User: The target is a putative RmlC-like cupin family protein: MHYLATGESTGGQYGLYRWDMGAEPGRGAGAHFHRTMSESFFVLSGTVALYDGDRWVDASPGDFLFVPPGGIHAFDNPRGAASMLVLFAPGAPREAYFEELAEIVESGRRLSEQEWTDLYHRHDQYMV

The starting minibinder is: SSVIELLGSEEAVIRQFAALVRQVKEVFPGLRVPQIIRSRPGTPEERRHRRRLLEAALEAARDDPEASRIIRAMLER

Where do they meet?

Reply: Mainly on the target's strands. The binder's second helix covers a hydrophobic patch including target Phe42, Phe64, Phe66 and Leu87, while a short binder strand pairs with the backbone of target Phe64 and Phe66. All structures and outcomes here are computed, not measured.

User: Binder Phe17 nestles among target Leu16, Phe42, Phe64, Leu85 and neighbours; binder Arg32 grazes target Pro68. Should p.Phe17Val/p.Arg32Met be considered a gain-of-binding design?

Reply: No, predicted binding is neutral. Valine retains only target Phe42 and Leu85, but nearby binder residues gain contacts, perhaps compensating.

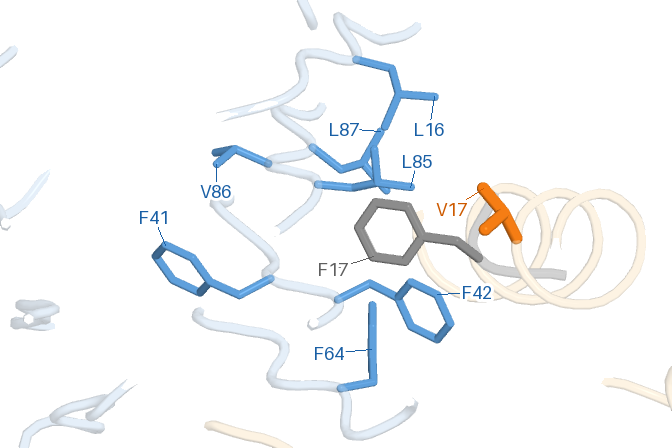
The p.Phe17Val site, with the old side chain gray, the new orange, and target residues including Phe42 and Leu85 blue. In every panel, a dashed line is a polar contact in that particular model; a bond that most other predictions lack is treated as absent in the text.

User: Binder Lys25 lies against target Phe66 and Ala89. Report the expected outcome of p.Lys25Phe relative to the start.

Reply: Likely comparable. Phenylalanine keeps both contacts and adds target Ser38, suggesting that the charge is dispensable.

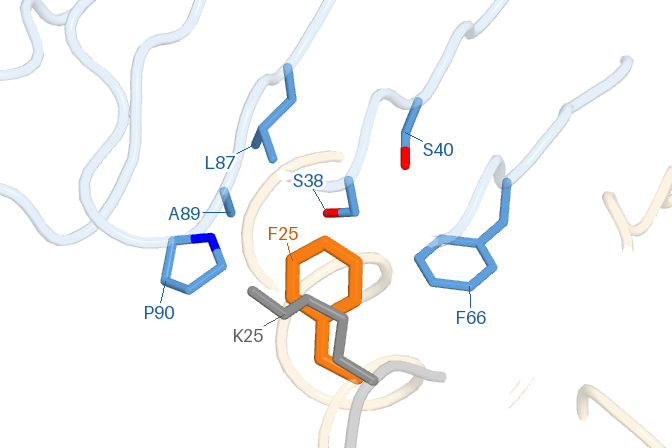
Mutation p.Lys25Phe beside target Ser38, Phe66 and Ala89.

User: Back in binder Phe17's hydrophobic pocket, how's binding affected by p.Phe17Met?

Reply: It isn't, really, in the predictions. Methionine reaches fewer residues but retains target Phe42, Leu85 and Leu87, apparently enough nonpolar contact.

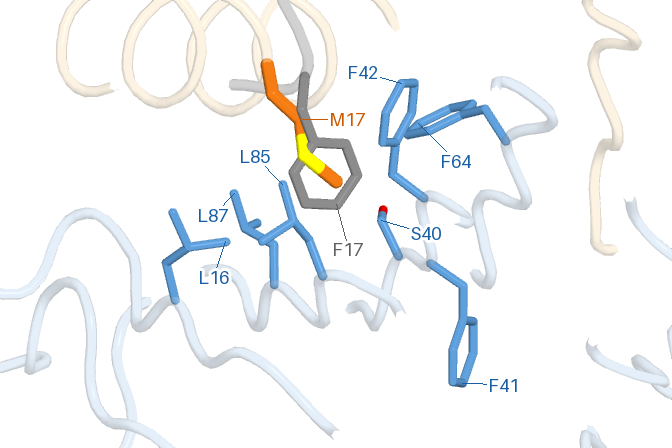
Mutation p.Phe17Met among target Phe42, Leu85 and Leu87.

User: Binder Arg32 only brushes target Pro68. Does p.Arg32Gly make the association less stable?

Reply: No, predicted association becomes more stable, making this the current lead. Glycine also just brushes target Pro68, and binder Leu31 leaves target Phe66. Contacts don't explain the gain; glycine may allow an easier loop conformation.

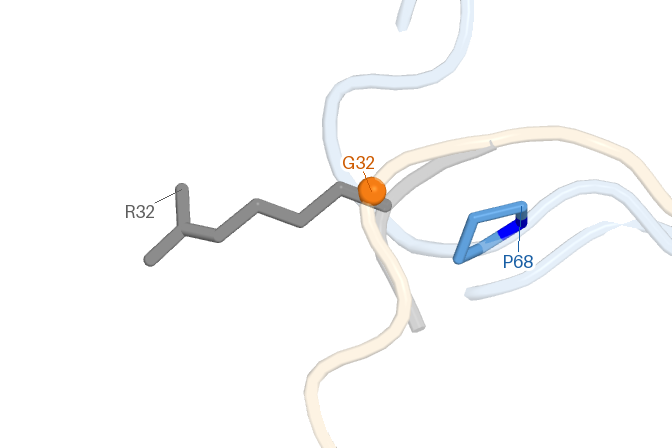
Mutation p.Arg32Gly near target Pro68.

User: Binder Phe17's pocket also includes target Ser40, Val86 and Leu87. Does p.Phe17Tyr still hold onto the target as well as the current lead?

Reply: No, it is predicted to hold on less well. Tyrosine hydrogen-bonds to the backbone of target Ser40 and Leu87 but loses Val86. Burying its hydroxyl may cost more than those bonds repay.

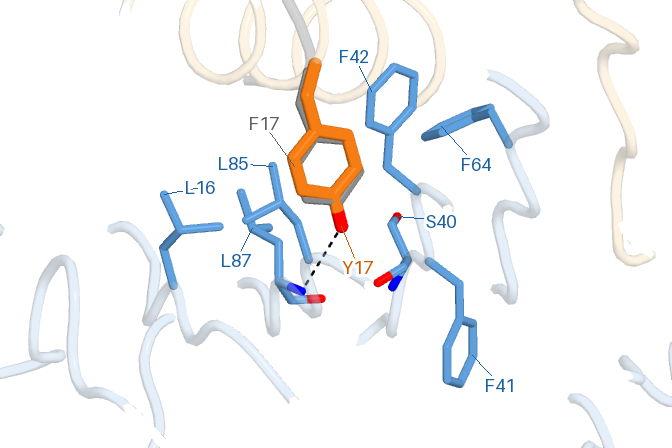
Mutation p.Phe17Tyr among target Ser40, Phe42 and Leu87.

User: Binder Glu10 forms a salt bridge with target Arg18, and binder Ile36 touches target Val57. Is p.Glu10Met/p.Ile36Asn a gain-of-binding design?

Reply: No, predicted binding falls sharply, with no reliable pose. A polar asparagine may undermine the strand's packing, but the two mutations' effects can't be separated.

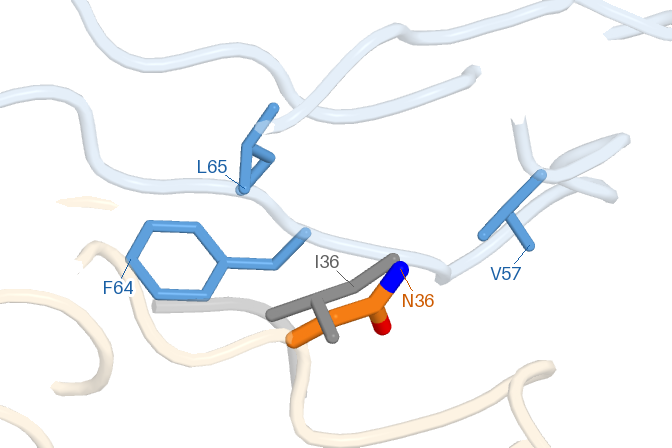
Mutation p.Ile36Asn beside target Val57, Phe64 and Leu65.

User: Binder Val33 hardly reaches target Pro68. Report the expected outcome of p.Val33Tyr relative to the current lead.

Reply: Likely impaired. Tyrosine makes the same marginal contact, so the interface offers no clear explanation.

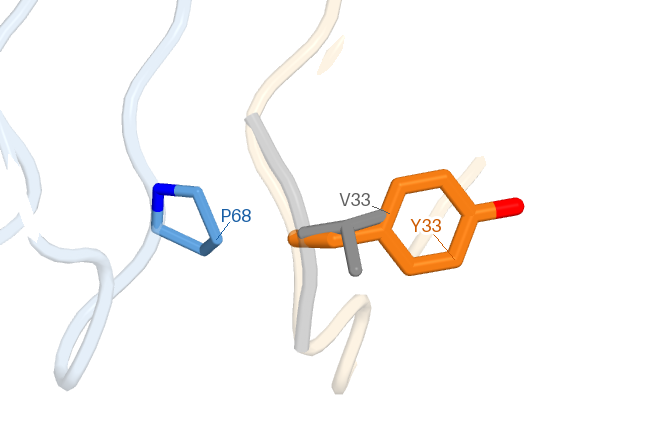
Mutation p.Val33Tyr near target Pro68.

User: Binder Glu10 pairs with target Arg18, and binder Leu20 rests on target Phe64. How's binding affected by p.Glu10Tyr/p.Leu20Ile?

Reply: Very negatively, by prediction, and no dependable pose emerges. Tyrosine's bulk or isoleucine's branching near the helix backbone could be responsible.

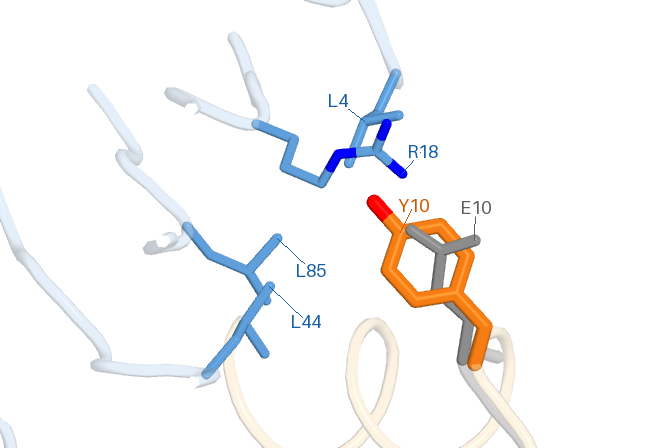
Mutation p.Glu10Tyr near target Leu4, Arg18 and Leu44.

User: Binder Pro34 sits against target Asp52, Val67 and Pro68. Does p.Pro34Tyr make the association less stable?

Reply: Yes, predicted association becomes far less stable, leaving the binder's placement uncertain. Proline's compact, rigid ring probably shapes the approach to the binder's strand.

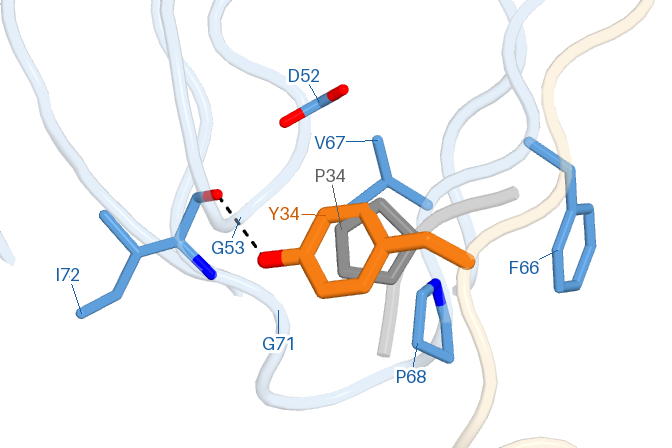
Mutation p.Pro34Tyr among target Asp52, Val67 and Pro68.

User: Binder Val3, in the first helix, touches target Phe42 and Pro61. Does p.Val3Ala still hold on as well?

Reply: Yes, and far better in the predictions; it joins p.Arg32Gly in the current lead. Alanine contacts target Leu44 and makes a backbone hydrogen bond with it, perhaps because a smaller side chain allows a closer approach. Binder Arg38 gains packing against target Val57 and Asp63, while binder Glu10 loses its salt bridge.

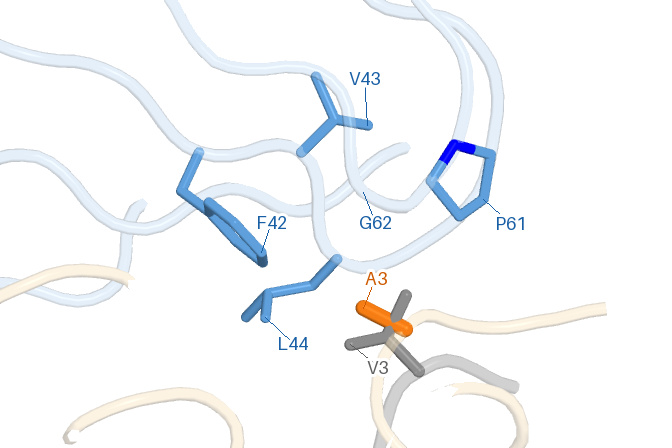
Mutation p.Val3Ala beside target Phe42, Leu44 and Pro61.

User: Binder Val13 leans on target Phe42. Should p.Val13Met be considered a gain-of-binding design?

Reply: No, it is predicted to lose binding heavily. Methionine contacts target Leu44 instead, and binder Ala3 loses its packing and hydrogen bond there. The longer side chain seems to displace the first helix.

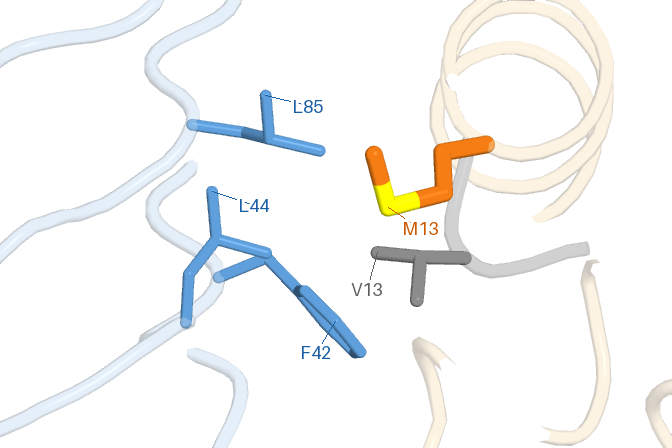
Mutation p.Val13Met among target Phe42, Leu44 and Leu85.

User: Binder Val24 touches target Phe64 and Phe66; binder Ala57, in the third helix, has no consistent target contact. Report the expected outcome of p.Val24Ala/p.Ala57Phe.

Reply: Likely improved, and both enter the current lead. Binder Ala24 keeps target Phe66, while binder Phe57 finds no lasting partner. Binder Phe28 now meets target Phe66, and binder Gly32 makes backbone hydrogen bonds with target Pro69 and Gly71. The loop may settle closer, though neither mutation can be credited alone.

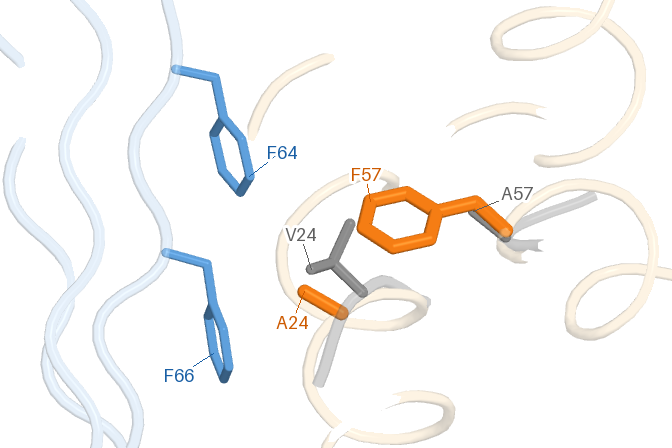
Mutations p.Val24Ala/p.Ala57Phe with target Phe64 and Phe66.

User: Binder Ser2 skims target Leu44, Ser45 and Pro61, while binder Phe17 fills its pocket. How's binding affected by p.Ser2Tyr/p.Phe17Leu?

Reply: Very negatively, according to predictions that give no trustworthy pose. Binder position 17 tolerates other nonpolar residues in earlier designs, so leucine's particular shape or the added tyrosine may be responsible.

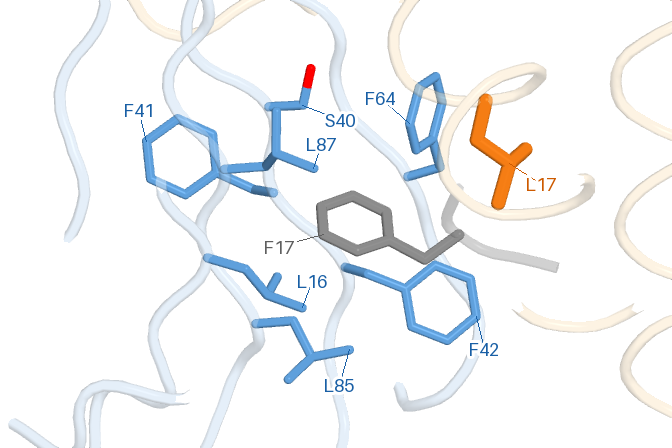
Mutation p.Phe17Leu, overlaid on the earlier design's pose, among target Phe42, Phe64 and Leu87.

User: Binder Gln35 pairs backbone to backbone with target Phe66. Does p.Gln35Lys make the association less stable?

Reply: Yes, modelled association becomes much less stable. That hydrogen bond survives, but the binder shifts: its Ala3 and Leu6 lose their contacts, and its Leu54 and Phe57 meet target Phe42. The added charge might favor this rearrangement; local contacts don't explain it.

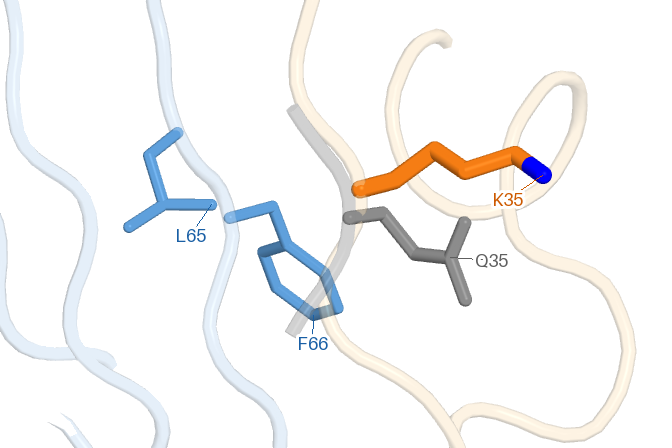
Mutation p.Gln35Lys beside target Leu65 and Phe66.

User: Binder Lys25 touches target Phe66 and Ala89; binder Ser39 touches target Gly62 and hydrogen-bonds through its backbone to target Asp63. Does p.Lys25Leu/p.Ser39Asn hold on as well?

Reply: Yes, just as well by prediction, so the current lead stays. Leucine keeps target Phe66, and asparagine preserves both of serine's interactions, plausibly because they depend little on the side chain.

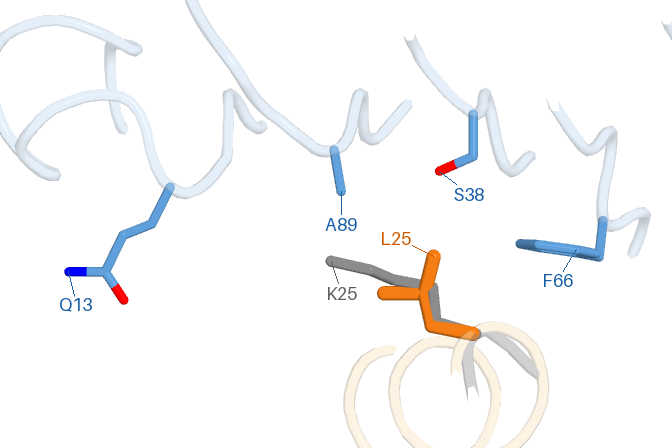
Mutation p.Lys25Leu near target Phe66 and Ala89.

User: With binder Lys25 still against target Phe66 and Ala89, is p.Lys25Pro a gain-of-binding design?

Reply: No, a large binding loss is predicted. Proline keeps target Phe66, but binder Leu31 and Gly32 lose target Pro69. Since phenylalanine and leucine are tolerated, proline probably distorts the helix and the following loop.

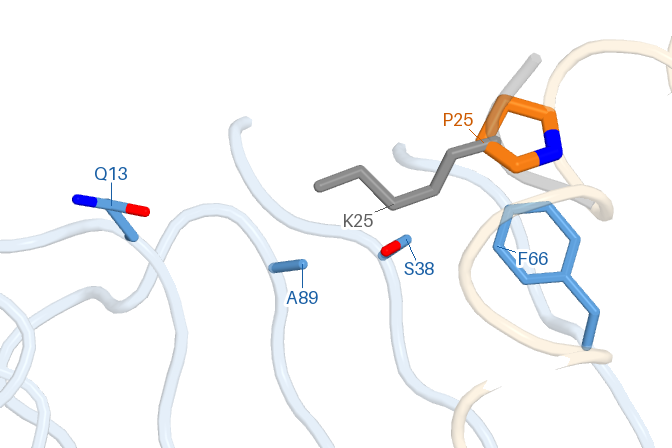
Mutation p.Lys25Pro near target Ser38, Phe66 and Ala89.

User: Binder Val21 contacts target Phe64 and Leu87, and binder Ala24 contacts target Phe66. Report the expected outcome of p.Val21Arg/p.Ala24Arg.

Reply: Likely severely impaired. Neither arginine keeps a stable target contact, and the binder shifts, bringing its third helix onto target Phe42 and Phe64. The hydrophobic patch presumably cannot accommodate this long, charged pair.

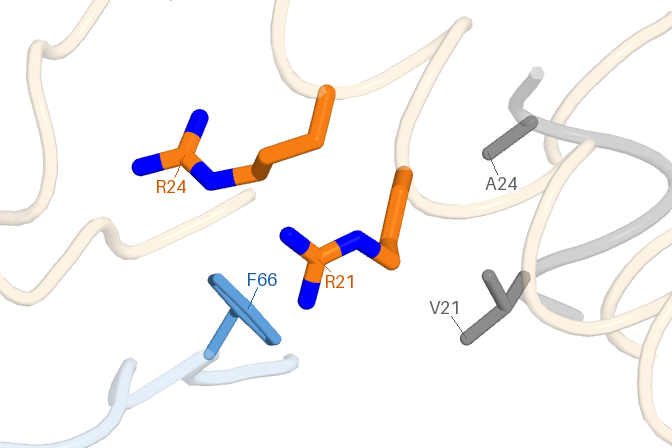
Mutations p.Val21Arg/p.Ala24Arg near target Phe66, with the old binder overlaid on the new pose.

User: Binder Val21 again starts against target Phe64 and Leu87. How's binding affected by p.Val21Leu?

Reply: Very negatively, the predictions say. Leucine keeps both and adds target Phe66, but binder Phe17 loses target Phe41 and Val86, and binder Leu6 loses target Pro61. Even nonpolar bulk here appears to unseat the helix.

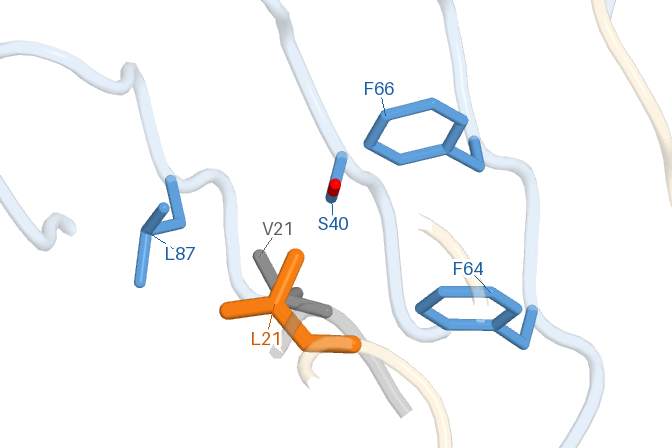
Mutation p.Val21Leu among target Phe64, Phe66 and Leu87.

User: Binder Ile14 grazes target Leu16 and Leu85; binder Leu31 rests on target Pro69. Does p.Ile14Val/p.Leu31Glu make the association less stable?

Reply: No, predicted stability is about the same, and the current lead stands. Both replacements keep those contacts, suggesting that these positions are peripheral.

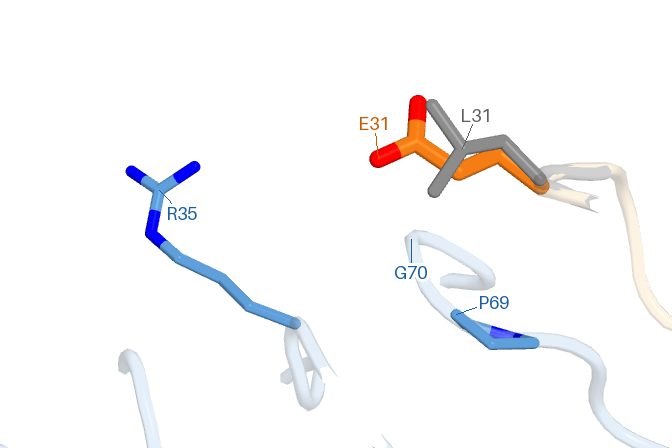
Mutation p.Leu31Glu near target Arg35, Pro69 and Gly70.

User: Which design is best overall?

Reply: The one carrying p.Val3Ala/p.Val24Ala/p.Arg32Gly/p.Ala57Phe, which has a confidently modelled interface and is predicted to bind far better than the start. Its sequence is: SSAIELLGSEEAVIRQFAALVRQAKEVFPGLGVPQIIRSRPGTPEERRHRRRLLEAFLEAARDDPEASRIIRAMLER

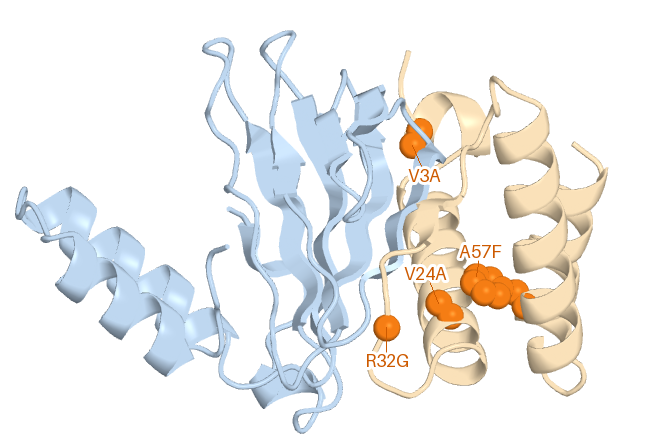
The final complex, with the target pale blue, the binder pale orange, and side chains differing from the start as orange spheres.

User: What does this target want from a binder?

Reply: The predictions favor a closely fitting nonpolar helix face over target Phe42, Phe64, Phe66 and Leu87. On the binder, that means compact valines at 13 and 21, leucine at 20, and phenylalanine at 17, where methionine is also tolerated. Alanine is favored at 24, at least together with phenylalanine at 57.

They also favor backbone pairing. Small binder residues Ala3 and Gly32 bond to target Leu44 and the target's Pro69 loop, respectively. Binder Pro34 leads into the Gln35–Ile37 strand along target Phe64 and Phe66, followed by binder Arg38's salt bridge to target Asp63.

Binder positions 14, 25, 31 and 39 allow some variation. The predictions argue against longer side chains at 13 and 21, arginines together at 21 and 24, tyrosine at 17, 33 or 34, proline at 25, and lysine at 35.